Mutating an antibody Fv against a DUF86 domain-containing protein

An aspartate exposed on a helix, with arginines about a turn away on either side, marked the site on the target, a DUF86 domain-containing protein from Rhodocyclaceae. Nothing here was measured; every structure and outcome was a computed prediction.

Target sequence: MSSKDPNVFLAHARDCLVRVQDYAVEGETFFLRDRKTQDAIYRNLEIVGQCIKDAGVDSLRSTHPEVDWRTIADFRNVLAHAYQSVKPEMVWAIIATETPRLLDALNRILDGWKP

Starting Fv: VH: QVQLTESGPGLVAPSQSLSITCTVSGFSLEYSEIHWVRQPPGKGLEWLVVIRYAGRTRYNSALKSRLSISKDNSKSQVFLKMNSLQTDDTAMYYCARDTSLAYWGQGTTLTVSS VL: DIELTQSPATLSVTPGDSVSLSCRASQSLLSLLHWYQQKSHESPRLLIKYTSESVSGIPSRFSGSGSGTDFTLSINSVETEDFGMYFCQQGKKYPYTFGGGTKLEIK

The prefixes H: and L: mark the binder's heavy and light chains, and unprefixed residues belong to the target. Numbering is sequential along each chain. Each mutant was made from, and compared with, the best design so far, called the reference.

1. H:p.Phe27Leu replaced a CDR-H1 ring that grazed Asp111. Introducing it left predicted affinity about the same, and it was not kept. Leucine lay against Asn107 and Asp111, and contacts formed elsewhere with Val18, Gln21 and Val25. Loss of the H:Arg97 salt bridge to Asp111 may have offset these gains.

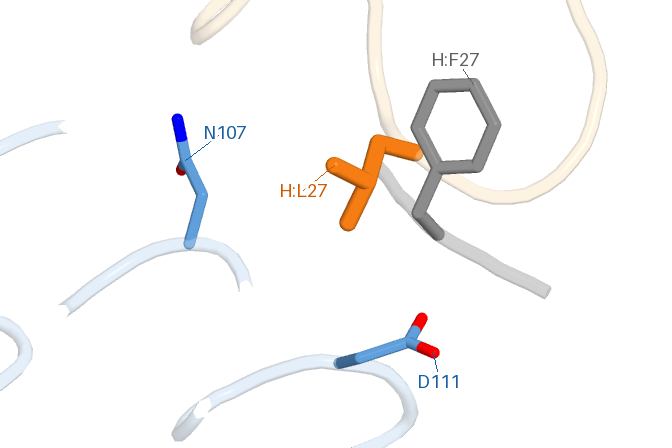
H:p.Phe27Leu beside Asn107 and Asp111, with the old side chain gray, the new one orange and target residues blue. In every panel, a dashed line is a polar contact in that particular model; the text follows the consensus of the predictions, so the two can differ.

2. H:p.Thr99Leu, L:p.Leu30Asn and L:p.Glu53Ser came together. In CDR-H3, H:Thr99 had touched Pro100 and hydrogen-bonded to Asp104 through backbone and side chain; L:Leu30 had contacted Thr97, and L:Glu53 had paired with Arg101. The trio was expected to weaken the complex greatly and was dropped. No reliable binding orientation emerged, and no single mutation could be blamed.

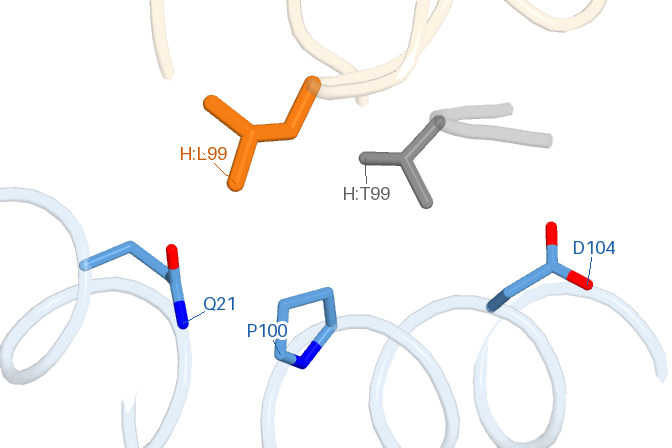
H:p.Thr99Leu with Gln21, Pro100 and Asp104.

3. H:p.Ala54His enlarged a CDR-H2 residue that had no consistent target contact. It was predicted to be roughly neutral and was set aside. Histidine found no partner either, and new bonds elsewhere to Asp22 and Asp104 perhaps balanced those H:Tyr31 lost to Asp15 and Asn107.

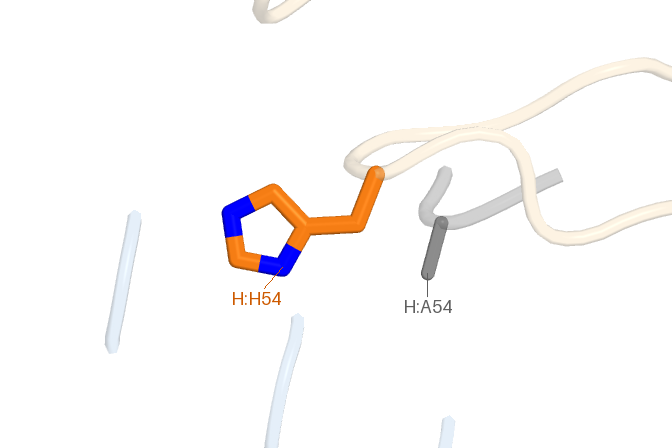
H:p.Ala54His, with no target residue near enough to draw.

4. H:p.Thr99His changed only the threonine that met Pro100 and Asp104. Predicted binding moved upward, and this mutant became the reference. Histidine kept the Pro100 packing and the backbone hydrogen bond to Asp104. The hydroxyl's bond disappeared, but neighboring H:Ser100 now engaged Asp104 through backbone and side chain, suggesting a better-seated loop.

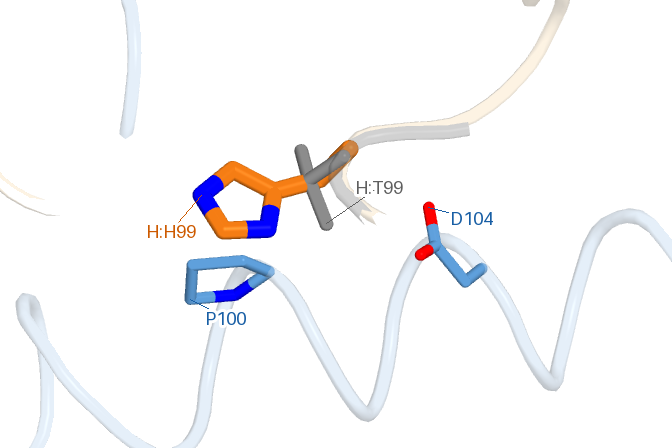
H:p.Thr99His with Pro100 and Asp104.

5. L:p.Leu30Ile altered the CDR-L1 residue resting on Thr97. Introducing it left modelled affinity essentially unchanged, so the reference stood. Isoleucine made the same contact, which apparently tolerated either branching pattern.

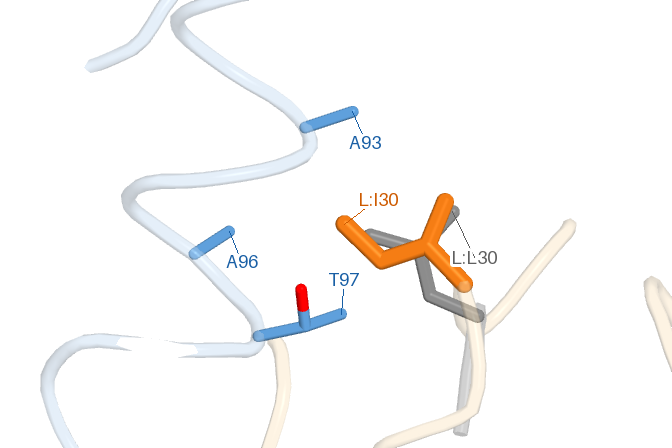
L:p.Leu30Ile with Ala93, Ala96 and Thr97.

6. H:p.Gly26Ile, H:p.Asp98Val and H:p.Tyr103Asp were combined. H:Gly26 had brushed Asp111 and Gly112, H:Asp98 had lain against like-charged Asp104, and H:Tyr103 had skimmed Arg108 and Asp111. A much weaker complex was expected, and the set was discarded. Isoleucine only grazed Asp111, the other two lost contact, and the H:Arg97 salt bridge and H:His99 backbone bond vanished. Disturbance of CDR-H3 probably outweighed any relief of charge repulsion.

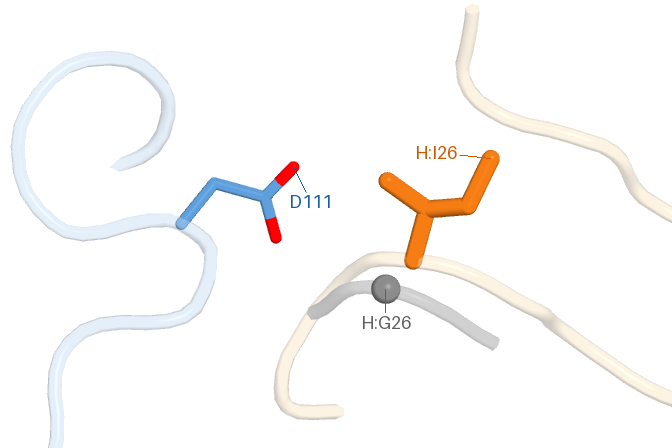
H:p.Gly26Ile with Asp111.

7. H:p.His99Met replaced the histidine that touched Pro100 and bonded through its backbone to Asp104. The prediction was a far worse binder, so histidine stayed. The Fv could not be placed with confidence. A flexible, nonpolar side chain may have supported this loop less well than polar threonine or histidine.

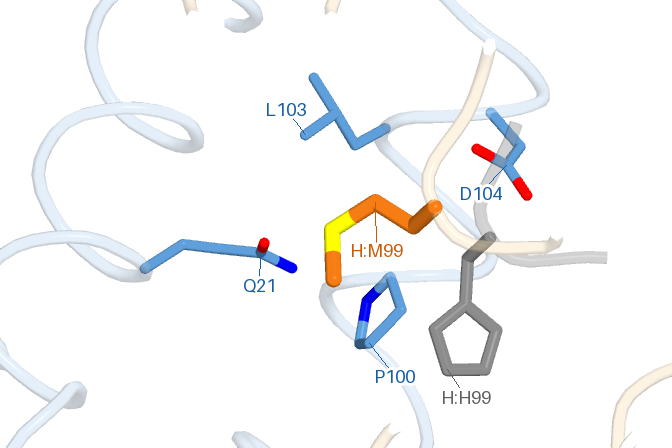
H:p.His99Met with Gln21, Pro100, Leu103 and Asp104.

8. H:p.Tyr31Arg exchanged a CDR-H1 tyrosine that lay against Arg14 and Asp15, hydrogen-bonding to Asp15 and, through its backbone, Asn107. Computed binding moved in neither direction, and tyrosine was retained. Arginine preserved the Arg14 packing and backbone bond and formed a salt bridge with Asp15, a gain plausibly cancelled by repulsion from Arg14.

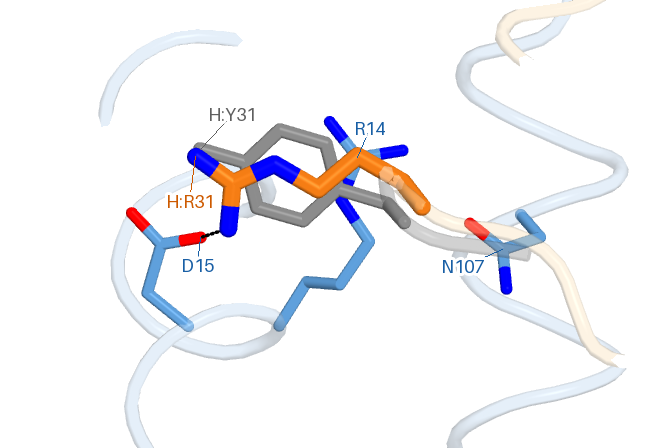
H:p.Tyr31Arg with Arg14, Asp15 and Asn107.

9. L:p.Lys49Asp reversed a positive framework charge near Arg108. Introducing it made little difference to predicted affinity, and it was not adopted. The repulsion disappeared and L:Leu32 settled against Thr97, but aspartate, perhaps too short, found no lasting partner.

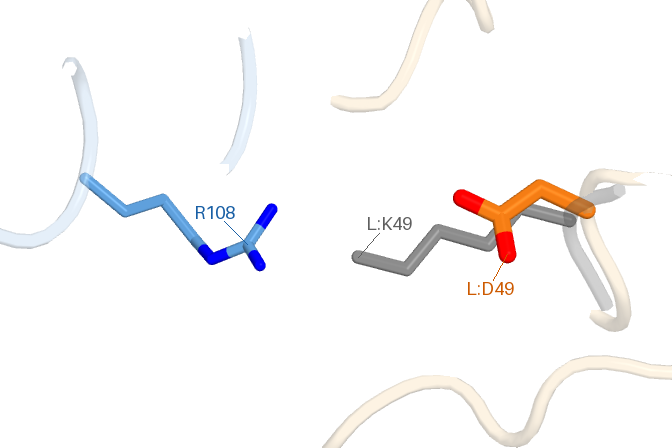
L:p.Lys49Asp with Arg108.

10. H:p.Gly26Ile, H:p.Arg97His and L:p.Leu32Phe formed one mutant. H:Gly26 had brushed Asp111 and Gly112, H:Arg97 had paired with Asp111, and L:Leu32 had grazed Ala96 and Thr97. The combination was expected to weaken the complex severely and was rejected. It gave no dependable structure. Losing arginine's charge and reach was one possible cause, crowding by the two enlarged residues another.

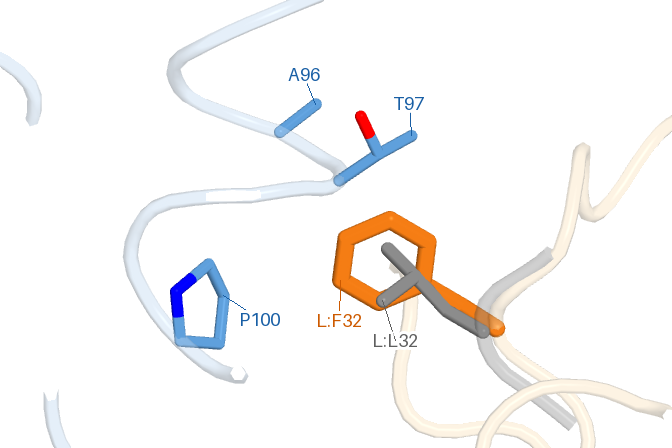
L:p.Leu32Phe overlaid on the reference's pose, with Ala96, Thr97 and Pro100.

11. H:p.Arg52Leu replaced a CDR-H2 arginine that by then scarcely reached Gln21. The direction of predicted binding was upward, making this the new reference. Leucine packed against Gln21, which also gained hydrogen bonds from H:Glu33 and the H:Tyr53 backbone, while the H:Tyr53 side chain bonded to Asn107. The shorter, uncharged residue probably let its neighbors fit more closely.

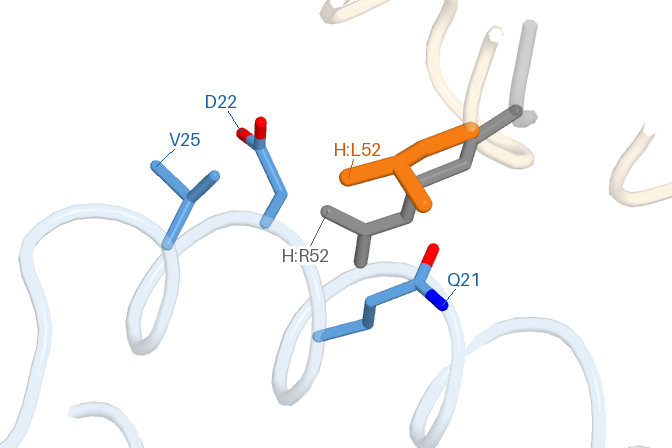
H:p.Arg52Leu with Gln21, Asp22 and Val25.

12. L:p.Val55Ala trimmed a CDR-L2 residue with no persistent target contact. Introducing it left computed affinity much as before, and valine remained. Alanine also stayed clear of the target, which likely explained the result.

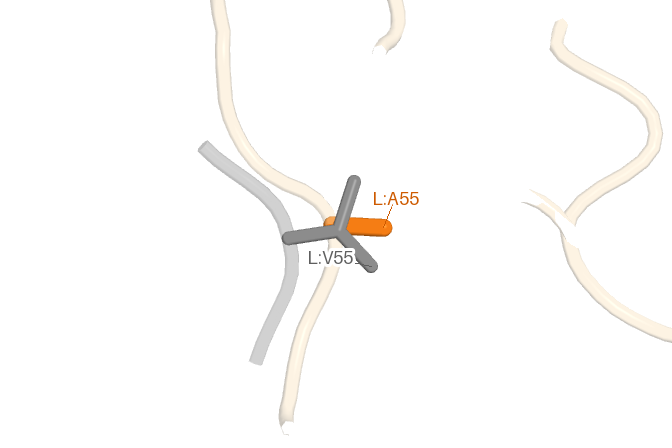
L:p.Val55Ala, with no target residue within drawing range.

13. H:p.Ser32Ala, H:p.Tyr53Pro and L:p.Leu30Ser were tried jointly. H:Ser32 had grazed Asn107, and L:Leu30 had rested on Thr97. H:Tyr53 had covered Val18, Leu103 and Asn107, with hydrogen bonds to Gln21 and Asn107. The complex was expected to be far weaker, and the reference held. No trustworthy arrangement was found; shrinking side chains on both chains at once may have removed too much support.

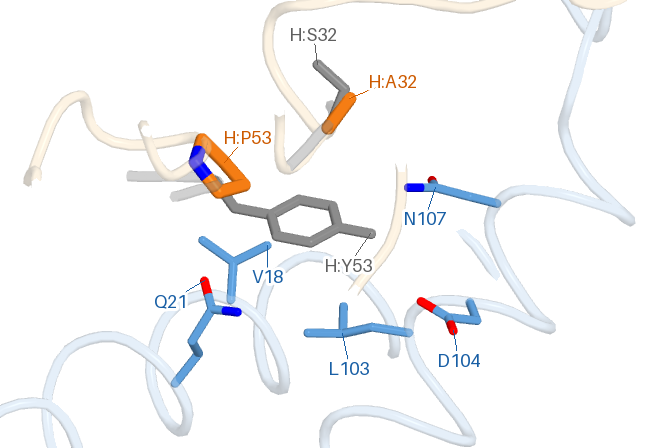
H:p.Tyr53Pro and H:p.Ser32Ala overlaid on the reference's pose, with Val18, Gln21, Leu103, Asp104 and Asn107.

14. H:p.Tyr31Ile, H:p.Leu52Phe and H:p.Ser100Thr changed, respectively, the residues contacting Arg14 and Asn107, leaning on Gln21, and hydrogen-bonding to Asp104. This was predicted to be a much poorer binder and was abandoned. Its position on the target was uncertain, so contacts could not explain the loss or identify its source.

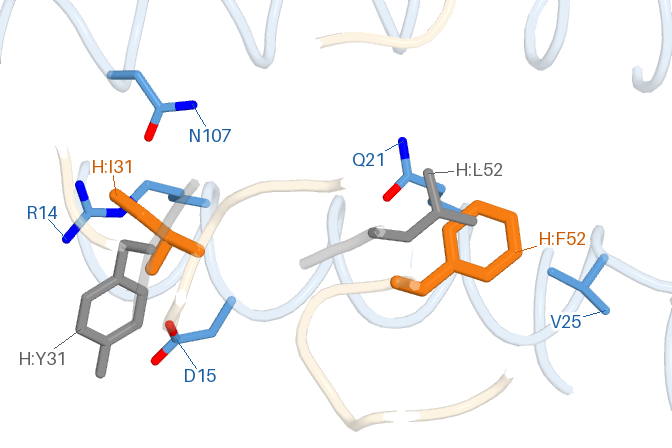
H:p.Tyr31Ile and H:p.Leu52Phe with Arg14, Asp15, Gln21, Val25 and Asn107.

15. L:p.Ser31Asp replaced a CDR-L1 serine hydrogen-bonded to Arg101. In the model it was probably a neutral change, and serine was kept. Aspartate formed a salt bridge with Arg101, but the cost of stripping water from the charges may have absorbed the benefit.

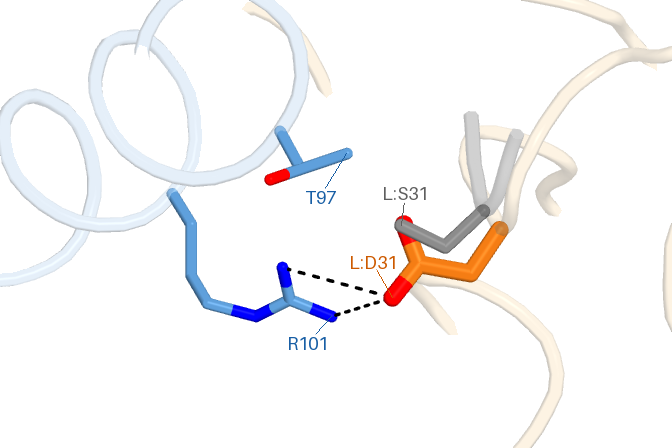
L:p.Ser31Asp with Thr97 and Arg101.

16. H:p.Arg97Gln neutralized the CDR-H3 partner of Asp111. Predicted binding went sharply downward, so arginine stayed. Glutamine made no stable contact, and CDR-H2 lost interactions with Gln21, Asp22 and Asn107. Because mutant 1 had lost the same salt bridge without penalty, arginine may also have helped position the heavy chain.

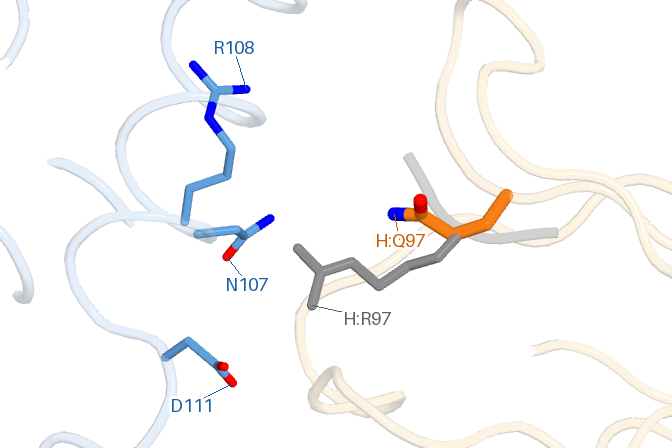
H:p.Arg97Gln with Asn107, Arg108 and Asp111.

17. H:p.Glu33Asn, H:p.Tyr53Pro and L:p.Leu32Met were combined. H:Glu33 had hydrogen-bonded to Gln21; H:Tyr53 had engaged Val18, Gln21, Leu103 and Asn107; and L:Leu32 had skimmed Ala96, Thr97 and Pro100. Introducing them increased predicted affinity, and the mutant became the reference. Asparagine only grazed Gln21, proline retained Val18, and methionine packed against Thr97. H:His99 gained a hydrogen bond to Gln21 and packing with Asp104, and H:Arg56 reached Val25, although H:Ser100 and L:Tyr50 lost some hydrogen bonds. The interface seemingly resettled, with no mutation individually creditable. The same proline had appeared in mutant 13, so the accompanying mutations evidently mattered.

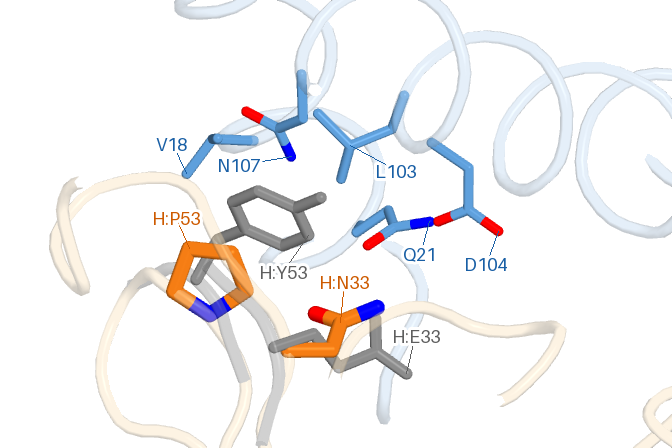
H:p.Tyr53Pro and H:p.Glu33Asn with Val18, Gln21, Leu103, Asp104 and Asn107.

Mutant 17 was the best design overall, predicted to be far better than the start and with a confidently modelled interface. It carried H:p.Glu33Asn, H:p.Arg52Leu, H:p.Tyr53Pro, H:p.Thr99His and L:p.Leu32Met.

Final Fv: VH: QVQLTESGPGLVAPSQSLSITCTVSGFSLEYSNIHWVRQPPGKGLEWLVVILPAGRTRYNSALKSRLSISKDNSKSQVFLKMNSLQTDDTAMYYCARDHSLAYWGQGTTLTVSS VL: DIELTQSPATLSVTPGDSVSLSCRASQSLLSMLHWYQQKSHESPRLLIKYTSESVSGIPSRFSGSGSGTDFTLSINSVETEDFGMYFCQQGKKYPYTFGGGTKLEIK

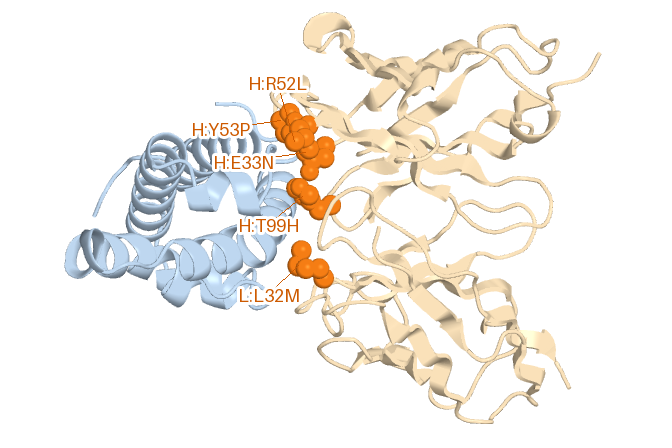
The final complex, with the target pale blue, the binder pale orange and side chains differing from the start as orange spheres.

Against this target, the predictions favored a CDR-H3 that offered backbone hydrogen bonds to Asp104 from H:99 and H:100, with histidine at H:99 against Pro100 and arginine at H:97 opposite Asp111. Near Gln21 they preferred leucine to arginine at H:52. Around this center, the favored design placed H:Tyr31 against Arg14 and Asn107, H:Pro53 on Val18, and nonpolar side chains at L:30 and L:32 on Thr97. H:Arg56 paired with Asp22 and Glu26, H:Arg58 held Val25, and L:Tyr50 and L:Glu53 met Arg101.

The predictions argued against methionine at H:99 and glutamine at H:97, and against most attempts to change several contact residues at once. Adding a peripheral salt bridge or removing a like-charge pairing brought no computed gain by itself. The changes they favored were accompanied by new contacts from neighboring residues around Gln21 and Asp104.